Mutating a minibinder against ribosomal protein bS16

The starting design is a 93-residue helical minibinder that rests its first and third helices on the target, bS16, a protein of the small ribosomal subunit from Pseudomonadota. All structures and binding effects described here are computed predictions, not measurements.

Target sequence: MVTIRLARGGAKKRPFYSIVVADKRNKRDGRHIERLGYFNPVANGGEVPLQIDMERVSYWLSQGAQPSERVAHLIKSYSA

Starting binder: QKMSASGLIVMTMEMIDEYYEVKEQLAEAGDEEAAQEDDGDEDDSPLALYETILAVHAAGSAAALQAVLRRLRRRLRRFRRRLRRLRRRLRNQ

Predicted starting complex, target first:
Amino acid sequence: MVTIRLARGGAKKRPFYSIVVADKRNKRDGRHIERLGYFNPVANGGEVPLQIDMERVSYWLSQGAQPSERVAHLIKSYSA
Amino acid sequence: QKMSASGLIVMTMEMIDEYYEVKEQLAEAGDEEAAQEDDGDEDDSPLALYETILAVHAAGSAAALQAVLRRLRRRLRRFRRRLRRLRRRLRNQ
């Protein structure tokens, strides 16, 4: 089963989340199939806090990928 | 003394990360009712916090920013209480 989830990166004071497609059977830190975007909650004025490749999101949803609730919310906010 | 906007956001993200970690631990302990990932648009939900953080970035004036930060502090206070209740429930497993 393929999921779309957040992967935490960045540094201690600079949280950064990648939006990734991964096989649910793979461990969370393991391999991901594709990166679809990012969420930077501490973006400054010159940085974009949320960016999502909606064409790739639509493709993976059509293939039956299941977004986590956090990812589903971010997609909704980005598309609104 | 008031915390900066970025400091408040960092604390909020740490608490959201812990919230989902605790829910996973409750599911492992067999407490499916508490472990459900059915978070609505409640004022004390992690999704409401995400929305408020995005609103911080979208604020177009100092007045709008102050209003959003006040809302974030209020929602975070409620969320902290919710997280304490979940921790207690996990401890009682």
């Amino acid at each position: 089963m393929v999921t779309i989830r957040l992967a935490r990166g960045g540094a201690k004071k600079r949280p950064f989340y990648s939006i990734v497609v991964a096989d649910k059977r793979n461990k969370r830190d393991g391999r991901h199939i594709e990166r679809l975007g990012y969420f930077n909650p501490v973006a400054n004025g010159g940085e974009v806090p949320l960016q999502i490749d909606m064409e790739r999101v639509s493709y993976w949803l059509s293939q039956g990928a299941q977004p986590s609730e956090r990812v589903a919310h971010l997609i909704k906010s980005y598309s609104a | 003394q008031k915390m900066s906007a970025s400091g408040l956001i960092v604390m909020t993200m740490e608490m959201i990360d812990e919230y989902y970690e605790v829910k996973e631990q409750l599911a492992e302990a067999g407490d499916e009712e508490a472990a459900q990932e059915d978070d609505g648009d409640e004022d004390d939900s992690p999704l409401a916090l995400y929305e408020t953080i995005l609103a911080v970035h979208a604020a177009g004036s100092a007045a709008a920013l102050q209003a959003v930060l006040r809302r974030l502090r209020r929602r975070l206070r409620r969320f902290r209480r919710r997280l304490r209740r979940l921790r207690r429930r996990l401890r009682n497993q």

On the binder's helix 1, I9, V10 and M13 cover a nonpolar patch formed by the target's P15, Y17, F39, P41 and V42. Further along, D17 and Y20 reach the target's R8, E69 and R70. Helix 3 runs from L47 and Y50, beside the target's H73, through I53 and L54 to H57, which meets the target loop around P41.

Mutant 1. E51->H and I53->T both lie on helix 3, where E51 grazes the target's H73 and I53 packs against its P41. If these mutations were made, binding would probably be compromised. H51 only brushes the target's S77, T53 sits loosely by its F39 and P41, and the binder's D17 loses its salt bridge to the target's R8. Weaker packing may contribute, but the pair doesn't reveal which mutation is responsible.

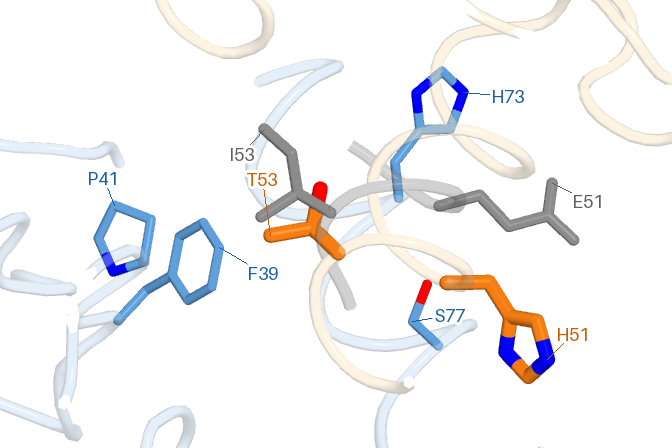
I53->T and E51->H beside the target's F39, P41, H73 and S77, with old side chains in gray, new ones in orange and target residues in blue. These views use one predicted model apiece and draw its polar contacts as dashes; only those that persist from model to model count as bonds in the text.

Mutant 2. D17->G is paired with D39->N. On helix 1, D17 forms salt bridges with the target's R8 and R70 and a hydrogen bond with its Y17, while D39, in a loop, sits near the like-charged target E69. Applied to the current lead, still the starting design, the pair is predicted to disfavor binding. G17 hardly reaches R70, and N39 just grazes the target's K76. Losing the aspartate's network likely outweighs any relief from repulsion.

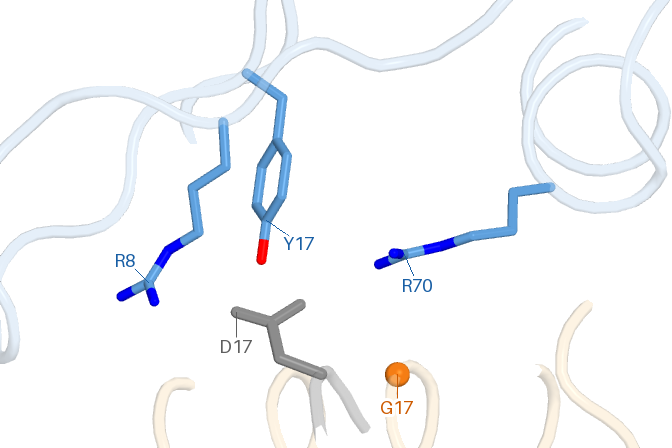
D17->G with the target's R8, Y17 and R70.

Mutant 3. Y20->G removes a helix 1 ring that lies against the target's E69 and R70 and hydrogen bonds to E69. Compared with the current lead, this binder shows a large predicted loss of affinity. No reliable pose emerges, so there are no new contacts to read. Glycine offers no side chain for packing and tends to loosen helices, and either could matter.

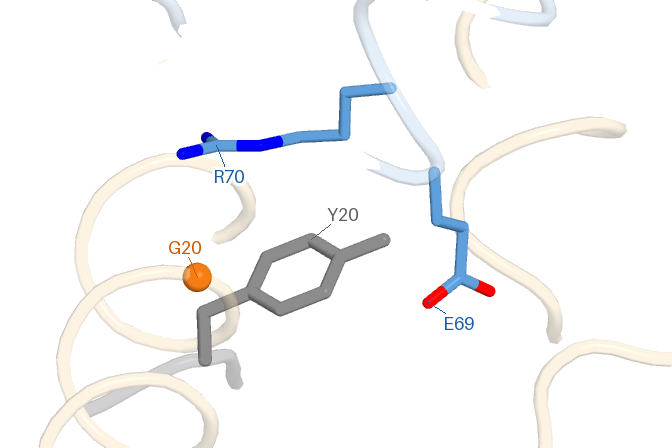
Y20->G with the target's E69 and R70.

Mutant 4. D17->Y, on its own, replaces the aspartate held by the target's R8, R70 and Y17. With this mutation, binding would probably be severely compromised. The placement of the binder is again uncertain. As with glycine, the negative charge is gone, and a bulky ring may also crowd a site suited to a small acid.

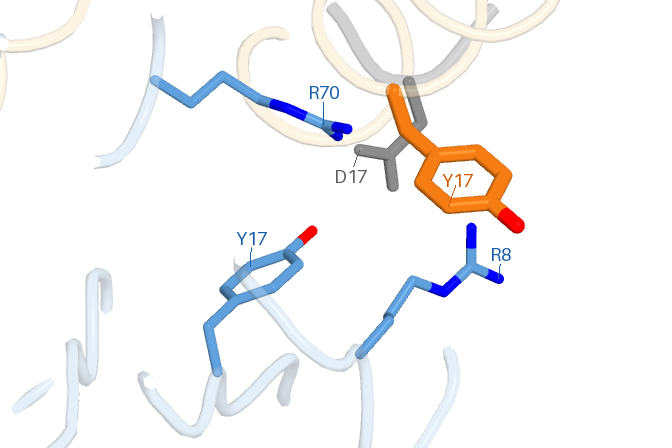
D17->Y with the target's R8, Y17 and R70.

Mutant 5. Y20->F removes only the hydroxyl from the tyrosine that contacts the target's E69 and R70. Applied to the current lead, it is predicted to be roughly binding-neutral, and it is not kept. F20 still lies against R70 but no longer engages E69. Taken with the glycine result, this suggests that the ring matters more than the hydrogen bond.

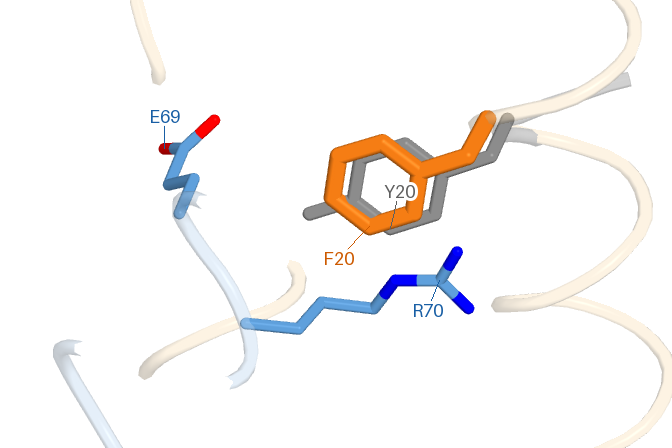
Y20->F with the target's E69 and R70.

Mutant 6. Y50->K and I53->V change helix 3, where Y50 nestles among the target's F39, R70 and H73 and I53 rests on its P41. Relative to the current lead, this binder shows a large drop in predicted affinity. K50 makes only glancing contact with R70, as does V53 with P41. Lysine replaces a broad ring with a positive charge beside an arginine, which looks like the bigger problem, though the shorter valine may share the blame.

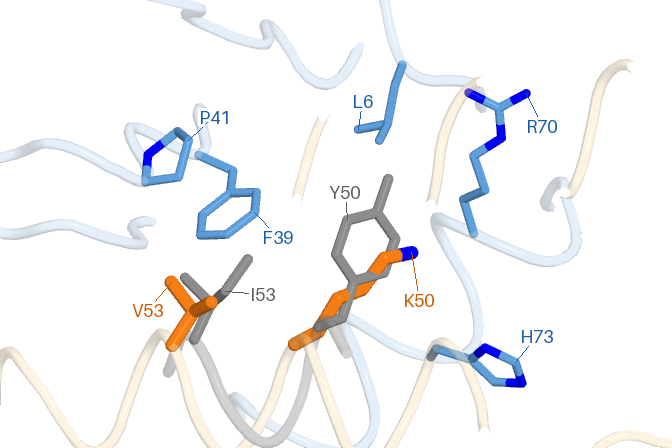
Y50->K and I53->V with the target's L6, F39, P41, R70 and H73.

Mutant 7. E51->I and I53->T revisit the glutamate at the edge of the target's H73 and the isoleucine on its P41. If both were made, binding would probably be about the same, so the lead stays. I51 packs against H73, while T53 has no lasting target contact. The binder's E14 gains a salt bridge to the target's R8, but I9 slips off the target's P41 and M13 off its F39. Gains and losses may cancel. Since mutant 1 shares T53, isoleucine appears to suit position 51 better than histidine.

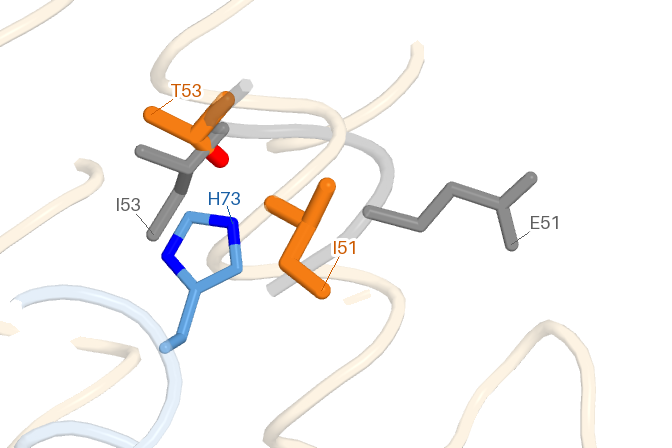
E51->I and I53->T near the target's H73, with the old binder superposed on the new pose.

Mutant 8. L26->F changes a helix 1 residue with no consistent target contact, and E51->D shortens the acid that skims the target's H73. Applied to the current lead, the pair is predicted to favor binding, and both mutations are carried forward. F26 stays clear of the target, whereas D51 packs against H73 and hydrogen bonds to it and to the target's S77. The shorter acid seems to fit these polar groups well, although this mutant cannot exclude a contribution from F26.

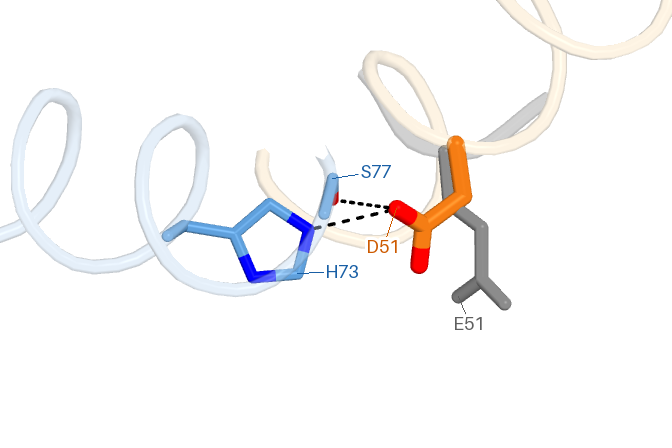
E51->D with the target's H73 and S77.

Mutant 9. M13->L and Y20->H are both on helix 1. In the current lead, M13 spans the target's P15, Y17, F39 and P41, and Y20 lies on its R70 and hydrogen bonds to its E69. Against that lead, the mutant shows a large predicted loss of affinity. L13 keeps only Y17 and P41, H20 keeps only R70, and the binder's I9 leaves the target's V42. Phenylalanine gave up the E69 bond at little predicted cost, so leucine's shorter reach or histidine's smaller, more polar ring is a likelier cause.

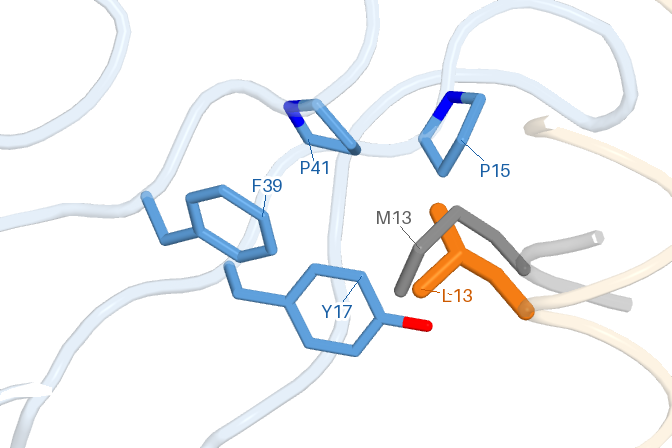
M13->L with the target's P15, Y17, F39 and P41.

Mutant 10. F79->L sits on helix 4, where the phenylalanine has no stable contact with the target. With this mutation, binding would probably be improved, and it joins the current lead. L79 is also away from the interface. However, the binder's L54 now packs against the target's F39 and P49, while Y20 loses its hydrogen bond to the target's E69. The helices may settle differently, but direct contacts don't explain the gain.

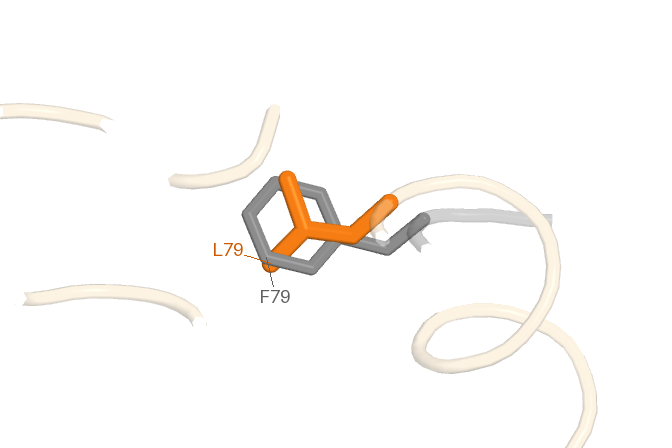
F79->L, with no target residue near enough to be drawn.

Mutant 11. D51->E restores the longer acid where aspartate packs against the target's H73 and hydrogen bonds to H73 and S77. Applied to the current lead, it is predicted to disfavor binding strongly. E51 keeps the hydrogen bonds but loses the packing. Because the charge is unchanged, the extra methylene probably spoils a close fit. This single mutation supports D51 as the useful change in mutant 8.

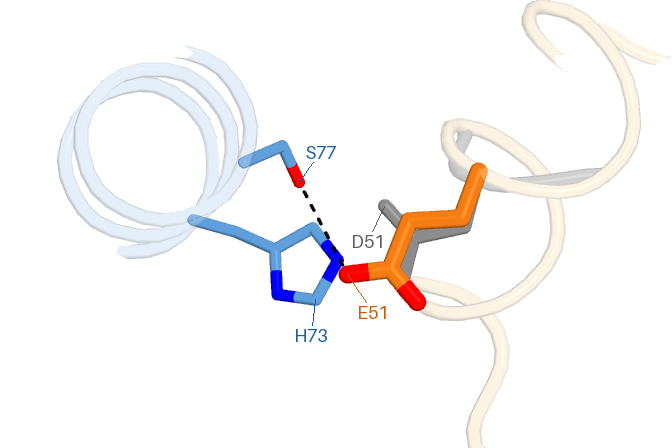
D51->E with the target's H73 and S77.

Mutant 12. K23->M comes with L47->K. In the current lead, K23 on helix 1 forms a salt bridge with the target's E69. L47 on helix 3 lies across the target's E69, R70 and H73, with a backbone hydrogen bond to H73. The mutant shows a steep fall in predicted affinity. M23 has no persistent contact, K47 holds only H73, and the binder's D51 and L54 lose packing on the target's H73 and F39, respectively. Either the missing salt bridge or the reduced nonpolar coverage could be responsible.

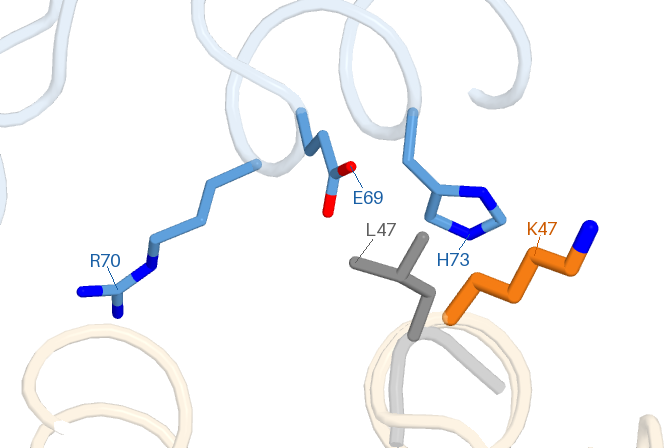
L47->K with the target's E69, R70 and H73.

Mutant 13. V10->E changes a helix 1 valine resting on the target's K13 and P15, and L47->I alters the leucine over its E69, R70 and H73. If both were made, binding would probably be badly compromised. Each new side chain keeps the same packing partners, so the contacts explain little. Position 47 does lose its backbone hydrogen bond to H73, perhaps because isoleucine branches close to the main chain. A charge next to the target's P15 could also be costly.

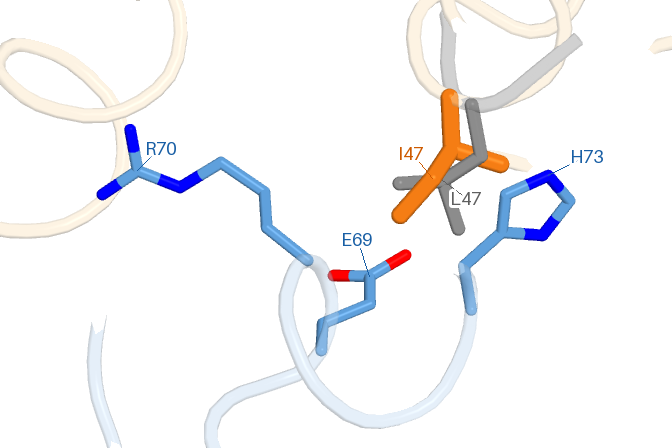
L47->I with the target's E69, R70 and H73.

Mutant 14. L47->D, alone, puts an acid in place of the leucine covering the target's E69, R70 and H73. Applied to the current lead, it is predicted to disfavor binding sharply. D47 hydrogen bonds to H73, packs against it and gains a salt bridge to the target's K76, but abandons E69 and R70. The binder's Y50 also comes off R70, and D51 off H73. The new polar contacts apparently cannot replace leucine's shape, which may also help seat its neighbors.

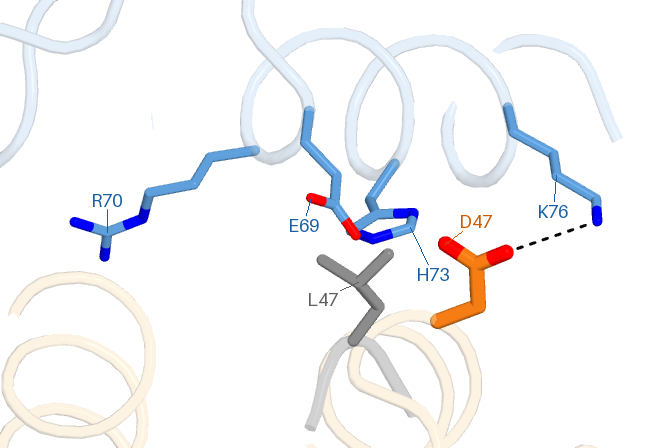
L47->D with the target's E69, R70, H73 and K76.

Mutant 15. E14->S is combined with H57->L. On helix 1, E14 only skirts the target's R8 and K12. On helix 3, H57 hydrogen bonds to the backbone of the target's P41 and packs against its V42, A43 and P49. Compared with the current lead, this binder shows essentially no change in predicted affinity and is not kept. S14 grazes R8, while L57 packs against P41 and P49. Nonpolar contact with the prolines may make up for the lost hydrogen bond.

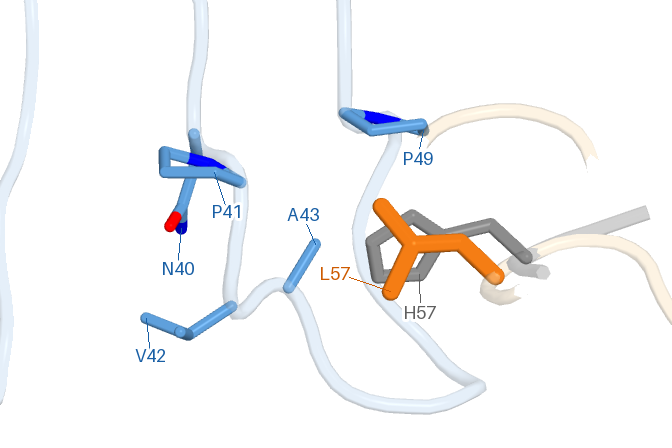
H57->L with the target's N40, P41, V42, A43 and P49.

Mutant 16. E14->A trims the glutamate lying loosely by the target's R8 and K12. With this mutation, binding would probably be untouched, and the lead stays. A14 makes no sustained target contact. Together with the serine result, this suggests that the acid contributes little here, despite the positive charges nearby.

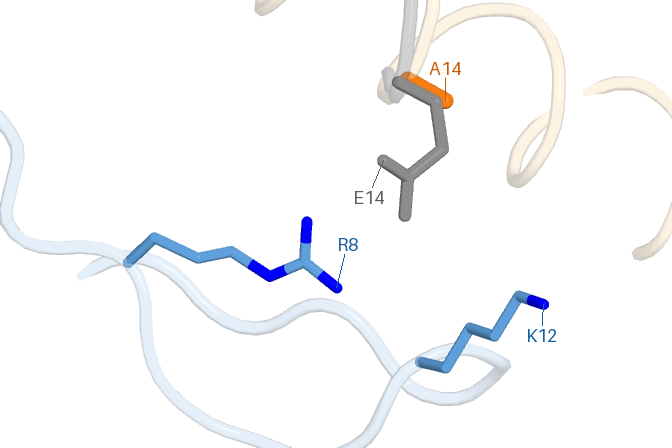
E14->A with the target's R8 and K12.

The best design overall is mutant 10, which carries L26->F, E51->D and F79->L. It is predicted to bind far better than the starting design, with a confidently modelled interface.

Final binder: QKMSASGLIVMTMEMIDEYYEVKEQFAEAGDEEAAQEDDGDEDDSPLALYDTILAVHAAGSAAALQAVLRRLRRRLRRLRRRLRRLRRRLRNQ

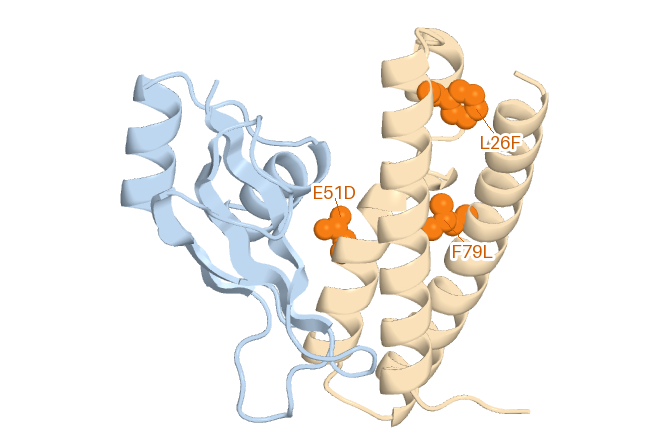
The final complex, with the target in pale blue, the binder in pale orange and side chains that differ from the start as orange spheres.

For this target, the predictions favor small acids at two binder positions: D17 against the target's R8, R70 and Y17, and D51 against its H73 and S77. Around the target's R70 and H73, they favor leucine at binder position 47 and an aromatic ring at 20, where tyrosine and phenylalanine do about equally well. They also favor keeping Y50 in that area, M13 on the target's Y17, F39 and P41, and K23 by its E69, although those were only changed in pairs. The binder's I9, V10, I53 and L54 complete the nonpolar surface in the models, while positions 14 and 57 appear more tolerant.

The predictions argue against removing the acid at 17, using glycine at 20, lengthening the acid at 51, and trading the packing at 47 or 50 for a charge, even when a new salt bridge forms.